# A nanobody against the CHD7 chromo domain

The target was a chromo domain from chicken chromodomain-helicase-DNA-binding protein 7 (CHD7), a chromatin remodeller. The site combined a glutamate-rich strand with neighbouring helices bearing acidic, basic and hydrophobic side chains.

Target sequence: PVVEKIMSSRSVKKKMENGEEVEIEEFYVKYKNFSYLHCQWASVEELDKDKRIQQKIKRFKAKQGQNK

Starting nanobody: QVQLVESGGGLVQPGGSLRLSCAASGFSILIYYMTWVRQAPGKGPEWIATILSSGKTRYDDSTKGRFTISRDNAKNTLYLQMTSLKPEDTALYYCAKNEGNVIRYRSPDYDYRGPGTQVTVSS

The predicted pose of the binder on its target:
């Protein structure tokens, strides 16, 4: 599915299969042709296949920076 | 092309202070977690601090309270303010871009890092 809009972000701790705890950023994503009820959390790795998604992330982050 | 260039290292006496800088180009530090790592001779890399894209920070316990990570998004520059320096802080300090915005505490080995700046704490 194609990403339409990034709604929110969060940082979550996850335990890797080797026992190492890591901290990962996730985005709450609205997909094109799906309703807002179908928004999902996705990691940067899952989203990083599309160069245009980086522009959407950058715009989202710029808006967050305004709320210091 | 992603590039990171550290500066601000040097020789300093115990108890002294230094401010390290990391100039980033080829990407925006606004959207990525950024990390400081240090490596002393003969030792593996040690995670020091990470600033999250939100601006929240994480610190290694051994330097917490003495080191402060910060950034200037307009200058695309990351900082590490170090105070109360000890001989055991002697190391090569480098900054890194966290791939996938993942913090790796035990194995802080990132593909995109700078060449580092040497900090030597000696009386």
């Amino acid at each position: 599915p194609v990403v339409e809009k990034i709604m929110s972000s969060r940082s979550v701790k996850k335990k890797m299969e080797n026992g190492e705890e890591v901290e990962i950023e996730e985005f709450y994503v609205k997909y094109k042709n799906f309703s807002y009820l179908h928004c999902q959390w996705a990691s940067v790795e899952e989203l990083d296949k599309d160069k245009r998604i980086q522009q959407k992330i950058k715009r989202f982050k710029a808006k967050q920076g305004q709320n210091k | 092309q992603v590039q990171l260039v550290e500066s601000g290292g040097g020789l300093v006496q115990p108890g002294g202070s230094l401010r390290l800088s990391c100039a980033a180009s080829g990407f925006s530090i606004l959207i990525y977690y950024m990390t400081w790592v240090r490596q002393a001779p003969g030792k593996g890399p040690e995670w020091i601090a990470t600033i999250l894209s939100s601006g929240k920070t994480r610190y290694d316990d051994s330097t917490k309270g003495r080191f402060t990570i910060s950034r200037d998004n307009a200058k695309n520059t990351l900082y590490l303010q170090m105070t109360s320096l000890k001989p055991e802080d002697t190391a090569l300090y480098y900054c890194a871009k966290n791939e996938g915005n993942v913090i790796r505490y035990r194995s802080p080995d990132y593909d995109y890092r700078g060449p580092g700046t040497q900090v030597t704490v000696s009386s």

Numbering is sequential along each chain, with no antibody scheme applied. However plausible, the structures and binding effects described here were computed, not measured.

At the start, the binder's CDR3 loop paired backbone to backbone with target Glu23 and Glu25, while CDR1 and CDR2 reached both that strand and the helix carrying target Lys61.

## Along the acidic strand

The first variant, Y33R/G100I/V102N, was less likely to bind, by the model. Binder Tyr33 had hydrogen-bonded to target Ser11 and rested on Glu25, binder Val102 had covered target Val22 and Ile24, and binder Gly100 had grazed target Val44. No reliable pose emerged. Lost packing was a plausible cause, but no single replacement could be blamed.

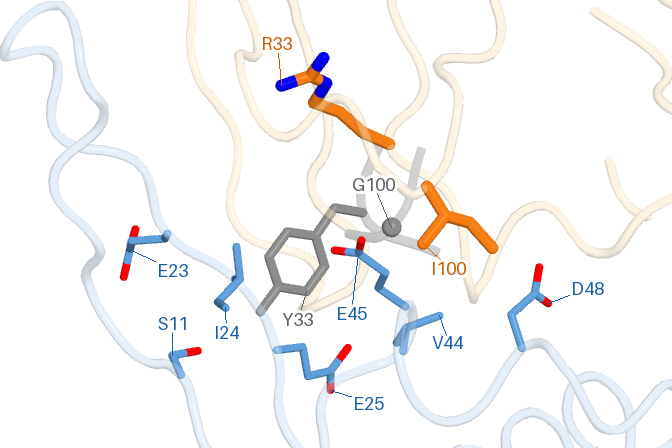
G100I and Y33R near target Ser11, Glu25 and Val44, with old side chains gray, new ones orange and target residues blue. In every panel, a dashed line is a polar contact in that particular model; the text goes by what most predictions agree on, which may be fewer bonds.

## The flanks and centre of the interface

L30F/R106S left the modelled interface about as good as before. Binder Phe30 leaned on target Lys61, which leucine had only brushed, and binder Ser106 hydrogen-bonded to target Glu20, where arginine had packed. The exchange brought no net benefit, so the starting design remained the running best.

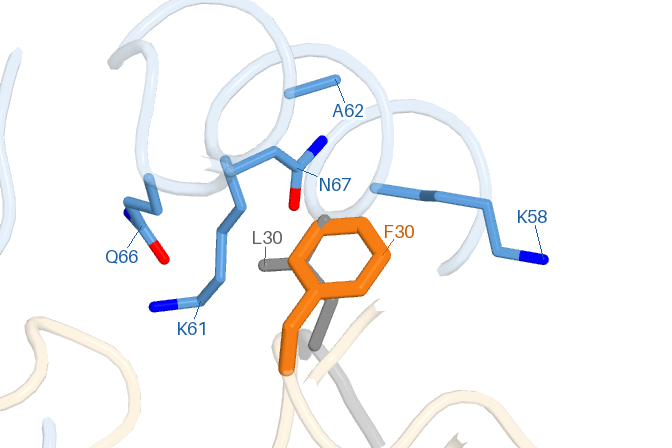
L30F beside target Lys61, Ala62, Gln66 and Asn67.

L30F alone was predicted to be harmless, and was not kept. Binder Leu30 had made only glancing contact with target Lys61 and Ala62, so there was perhaps little to lose. This variant could not be placed with confidence, leaving the ring's contacts unknown.

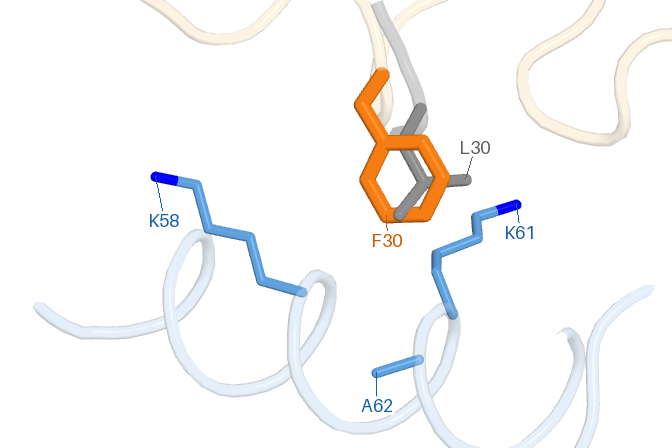
L30F with target Lys58, Lys61 and Ala62.

With N101R, the modelled interface deteriorated. Binder Asn101 had lain against target Glu25, hydrogen-bonding through both backbone and side chain, whereas the arginine variant had no dependable pose. Although arginine complements glutamate in charge, a short amide probably fitted better where the backbones ran so close.

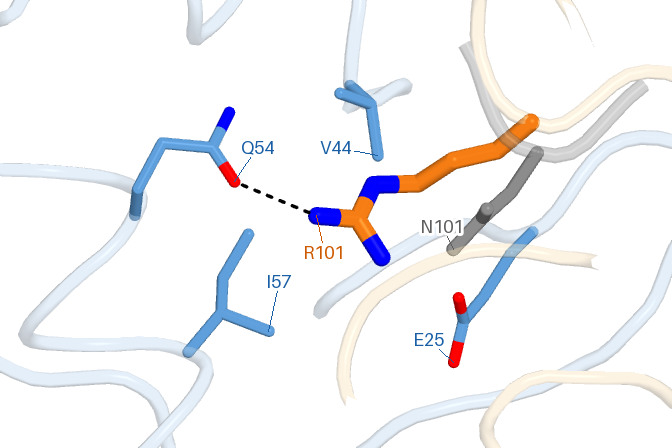
N101R among target Glu25, Val44, Gln54 and Ile57.

L30E/R104Y was probably harmful, by the model. Binder Leu30 had skimmed target Lys61 and Ala62, and binder Arg104 had skimmed target Glu20 and Val22. With no trustworthy new pose, these faint contacts explained little, though a more negative binder may have suited the acidic strand less well.

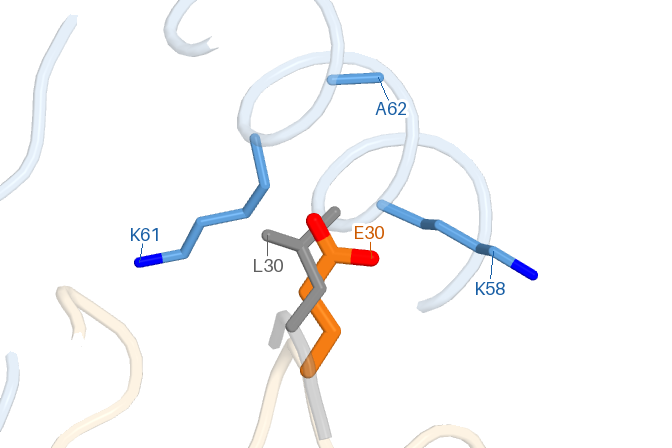
L30E near target Lys58, Lys61 and Ala62.

## Against the helices

The modelled interface improved with I31M/V102I, which became the running best. Binder Met31 kept isoleucine's packing against target Lys58 and Lys61, reached Ile57 as well, and made a backbone hydrogen bond to Lys61. Binder Ile102 covered target Val22 and Ile24, as valine had. Methionine's longer, flexible chain may have reached further along the helix, but this variant did not separate the replacements.

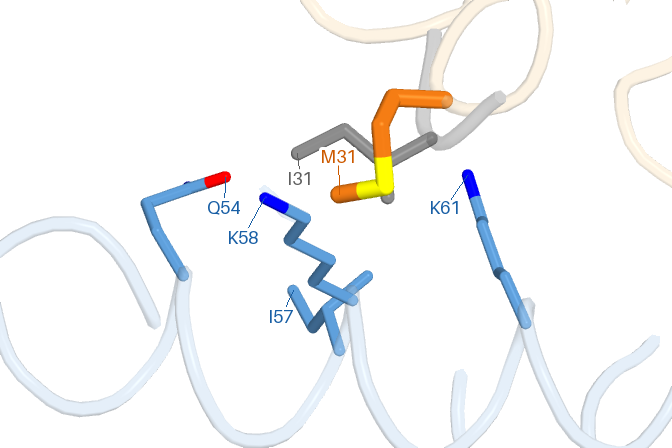
I31M against target Ile57, Lys58 and Lys61.

G100Y made the binder far more likely to bind, by the model, and was carried forward. Binder Gly100 had scarcely met target Ile24 and Val44, whereas tyrosine lay across target Val44, Glu45 and Asp48. The ring apparently filled vacant space, offering a broad face to the valine and a polar tip compatible with acidic neighbours.

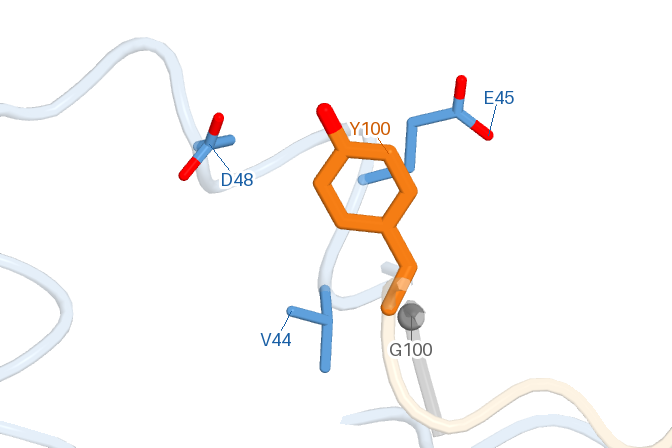
G100Y beside target Val44, Glu45 and Asp48.

The reversal M31I was predicted to be harmful. Binder Ile31 retained the contacts with target Lys58 and Lys61, including the backbone hydrogen bond, but lost Ile57. New contacts elsewhere with target Gln66 and Lys68 did not compensate. This isolated methionine's contribution and suggested that its reach to target Ile57 mattered, so it stayed.

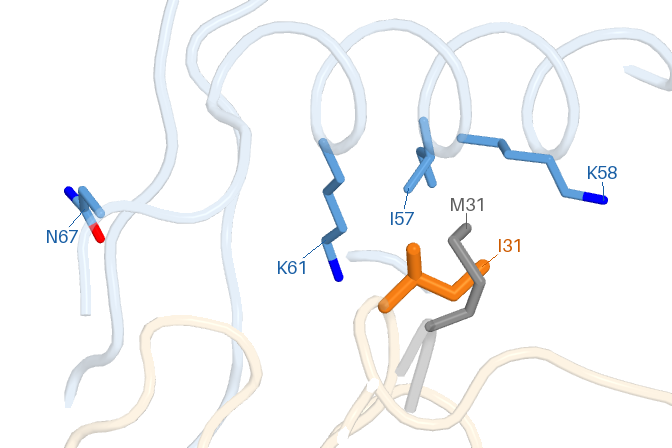
M31I with target Ile57, Lys58 and Lys61.

L30F/S54N/E99K improved the modelled interface slightly and became the running best. Binder Phe30 touched target Lys61 and Gln66 in addition to Asn67, which leucine had already reached. Binder position 54 swapped a faint contact with target Gln66 for one with Ser11, and binder position 99 had no lasting partner before or after. Hydrogen bonds also shifted, with binder Tyr33 moving from target Ser11 to the Glu25 backbone. The small gain could not be assigned to any one replacement.

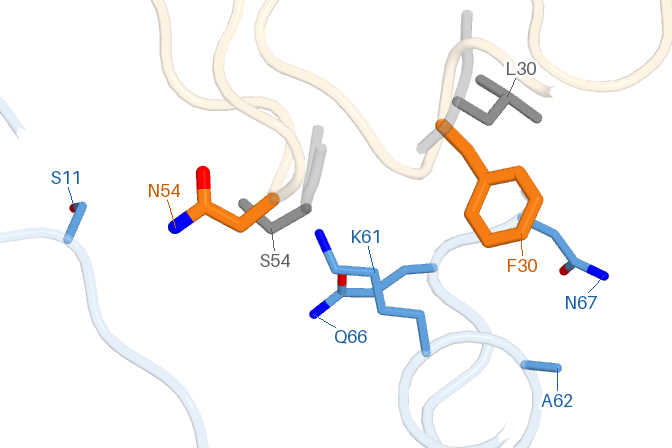
L30F and S54N near target Ser11, Lys61, Gln66 and Asn67.

## Around the acidic patches

S53K/Y100K/R104M made binding far less likely, by the model, and gave no reliable pose. It removed binder Ser53, which had hydrogen-bonded to target Glu25 and Lys61, along with the ring covering target Val44, Glu45 and Asp48. Binder Arg104 had made only light contacts. Lysines seemed poor substitutes for well-fitted side chains, even near acidic residues, although the blame could not be divided.

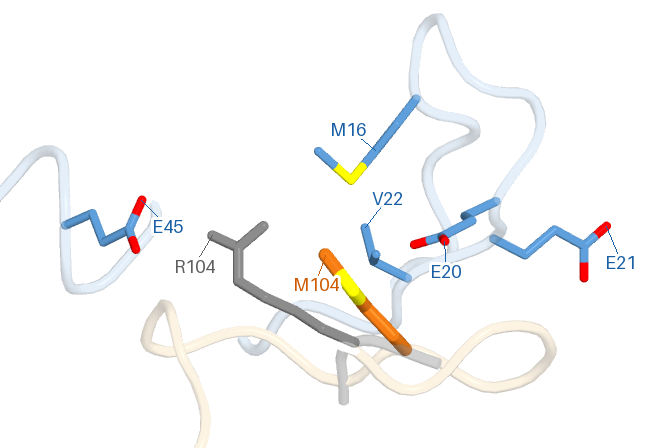
R104M near target Glu20, Val22 and Glu45.

The modelled interface deteriorated with R106S/S107G. Binder Ser106 still hydrogen-bonded to target Glu20, but without arginine's packing or backbone bond. Binder Gly107 hardly reached that glutamate, which serine had held through both backbone and side chain. Losing the hydroxyl and adding glycine's flexibility may have loosened this stretch of CDR3.

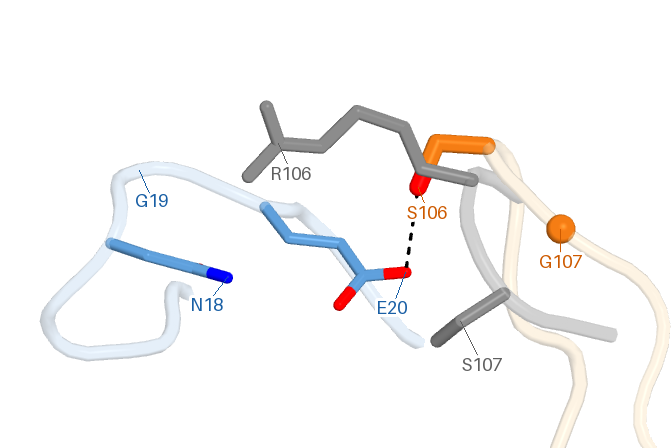
R106S and S107G beside target Asn18, Gly19 and Glu20.

Y33K was predicted to be very harmful. Binder Tyr33 had rested on target Glu25 and hydrogen-bonded to its backbone, and with lysine the model found no convincing arrangement. In keeping with the earlier variant containing Y33R, this position seemed to need a ring's shape more than a positive charge.

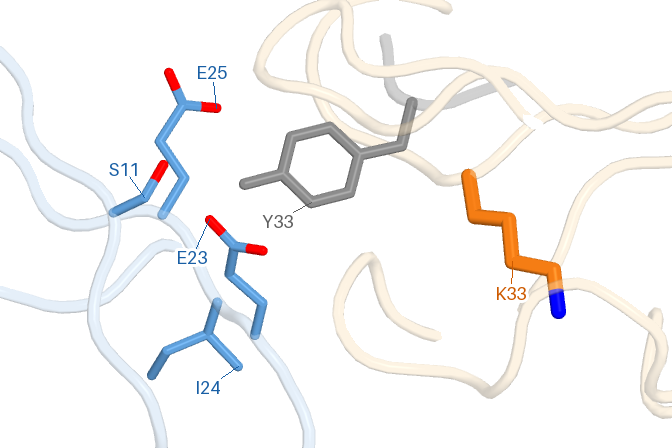
Y33K with target Ser11, Glu23, Ile24 and Glu25.

Y100H/R106S was less likely to bind, by the model. Binder His100 held on to target Glu45 but lost Val44 and Asp48, while binder Ser106 preserved arginine's contacts with target Glu20. The smaller ring's reduced coverage was the likelier cause.

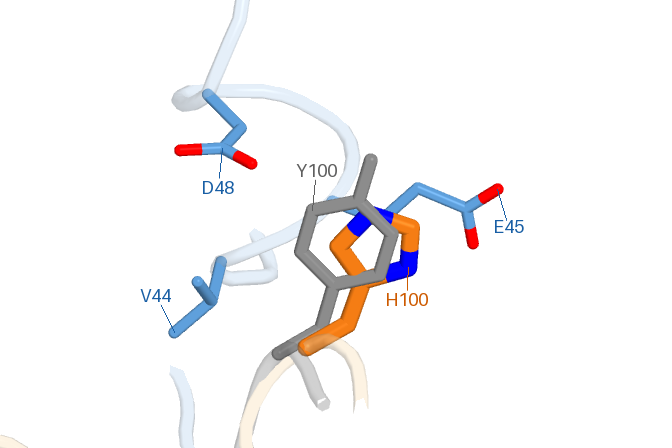
Y100H beside target Val44, Glu45 and Asp48.

On its own, R106S was predicted to be harmless, though it was not adopted. Like arginine, binder Ser106 lay against target Glu20 and made a backbone hydrogen bond to it, which requires no long side chain. This pointed to S107G and Y100H as the damaging partners in their respective pairs.

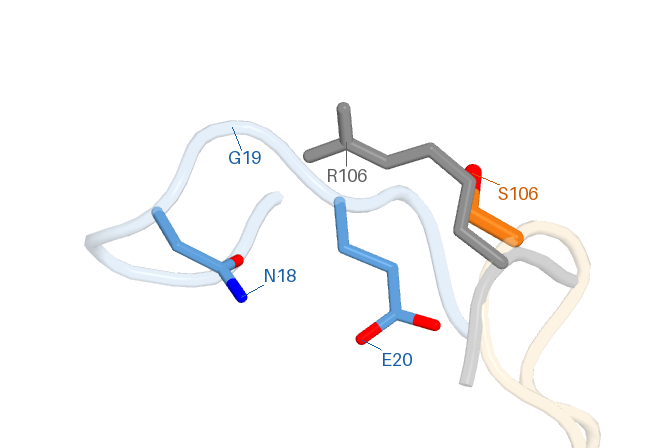
R106S near target Asn18, Gly19 and Glu20.

## The paired backbones and their surroundings

I103L made no appreciable difference to predicted binding, and the running best stood. Binder Leu103 lost isoleucine's packing against target Glu23 but kept the hydrogen bond between their backbones. That pairing may have mattered more than the side chain's exact branching.

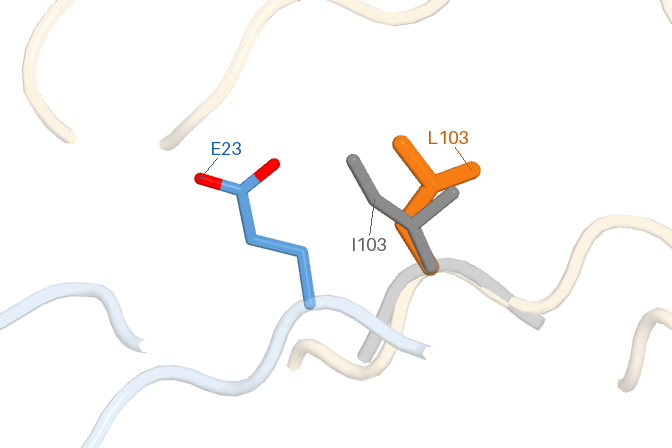
I103L beside target Glu23.

With M31Q/I103R, the modelled interface deteriorated sharply and the pose became uncertain. Binder Met31 had covered target Ile57, Lys58 and Lys61, while binder Ile103 had lain along target Glu23. Even charged residues have hydrocarbon stems, which probably favored the original nonpolar partners. Either replacement, or both, could have been responsible.

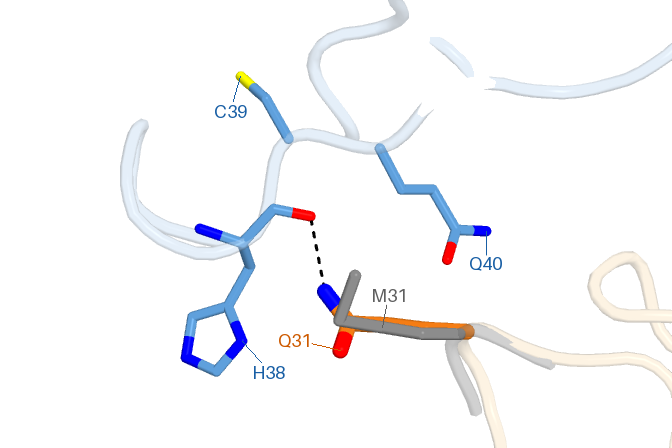
M31Q, with the old binder laid onto the new pose, near target His38, Cys39 and Gln40.

S28P/N54S/R106S was about as likely to bind as the running best, by the model, and was not kept. Binder position 28 lost a marginal contact with target Lys58, binder Ser54 grazed target Gln66 instead of Ser11, and binder Ser106 still rested on target Glu20. The replaced side chains appeared to contribute little.

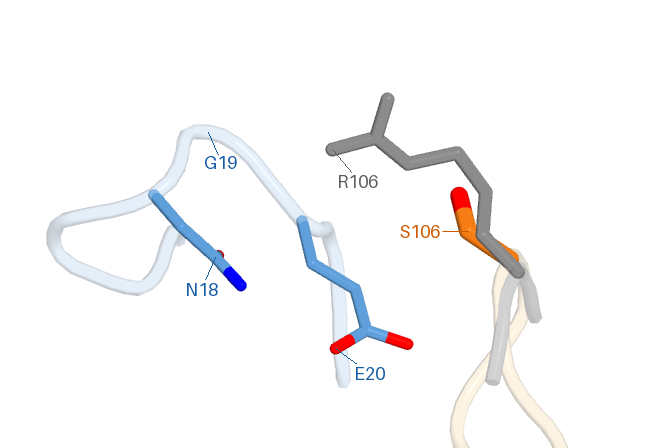
R106S with target Asn18, Gly19 and Glu20.

Y33W/Y100N/I103L was predicted to be harmful. Binder Trp33 spread over target Ser11, Glu23, Ile24 and Glu25 but lost tyrosine's hydrogen bond, and binder Asn100 reached target Val44 and Glu45 but no longer Asp48. Binder Leu103 kept its backbone pairing and had been tolerated alone, so suspicion fell on the loss of one or both tyrosines.

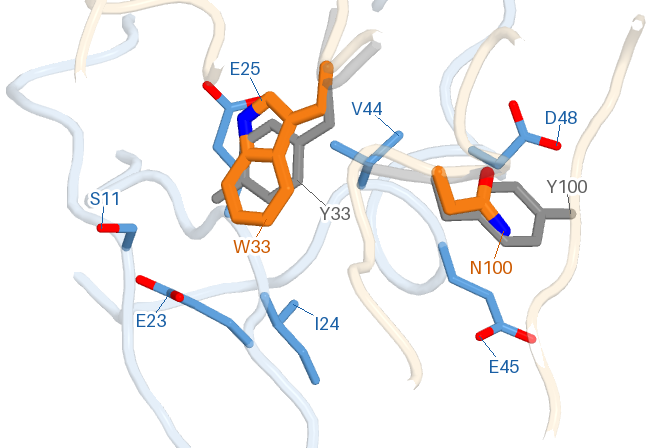
Y33W and Y100N among target Ser11, Glu25, Val44, Glu45 and Asp48.

L52S/S107M left the binder far less likely to bind, by the model, with no dependable pose. Binder Ser107 had hydrogen-bonded to target Glu20, and methionine has no hydroxyl to offer. Binder Leu52 had only brushed target Ser11 and Glu23, but might have supported neighbouring loops. Their effects could not be separated.

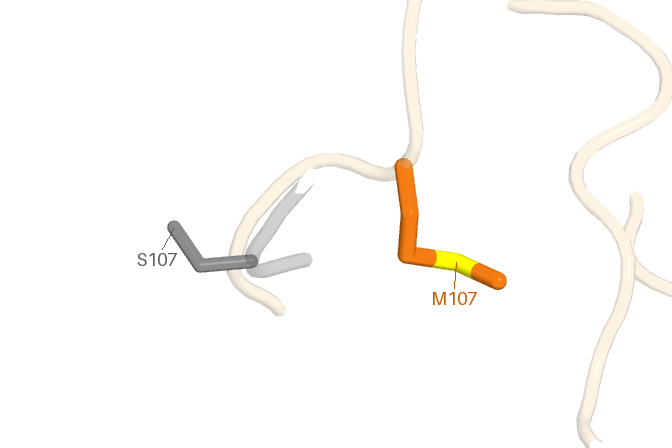
S107M, with the old binder laid onto the new pose and no target residue close enough to be drawn.

## The whole interface

The best design overall carried L30F/I31M/S54N/E99K/G100Y/V102I. By the model, it was far more likely to bind than the starting nanobody, and its interface was predicted with confidence.

Final nanobody: QVQLVESGGGLVQPGGSLRLSCAASGFSIFMYYMTWVRQAPGKGPEWIATILSNGKTRYDDSTKGRFTISRDNAKNTLYLQMTSLKPEDTALYYCAKNKYNIIRYRSPDYDYRGPGTQVTVSS

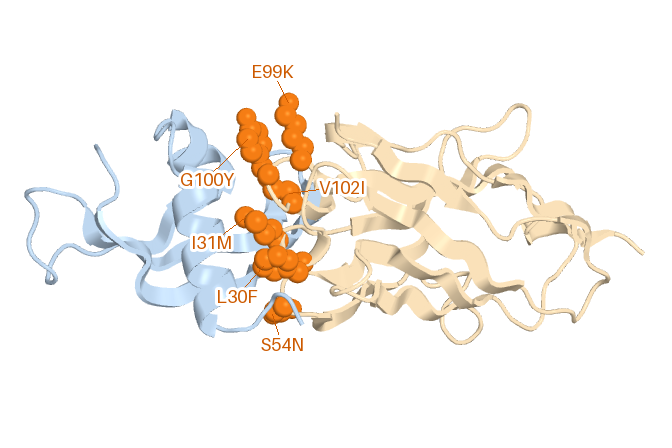
The final complex, with the target pale blue, the binder pale orange and side chains that differ from the start as orange spheres.

The predictions favored a binder that paired with the target's strand while covering the adjacent helices. The clearest preferences were binder Tyr100, a large aromatic spanning target Val44, Glu45 and Asp48, and binder Met31, a flexible nonpolar chain reaching target Ile57.

Along the strand, they favored binder Tyr33 and the compact Asn101 at target Glu25. Aliphatic side chains at binder positions 102 and 103 suited target Val22 through Ile24, while small hydroxyl residues suited binder position 53, between target Glu25 and Lys61, and binder position 107, at target Glu20. The evidence for these aliphatic and hydroxyl preferences came mostly from combined replacements. Binder positions 28, 54 and 106 tolerated the alternatives tried.

The predictions argued against shrinking binder Tyr100, shortening Met31 or removing the Ser107 hydroxyl. They also argued against trading fitted side chains for lysine or arginine merely because the nearby target surface was acidic: shape, packing and hydrogen bonds appeared to count for more than opposite charge.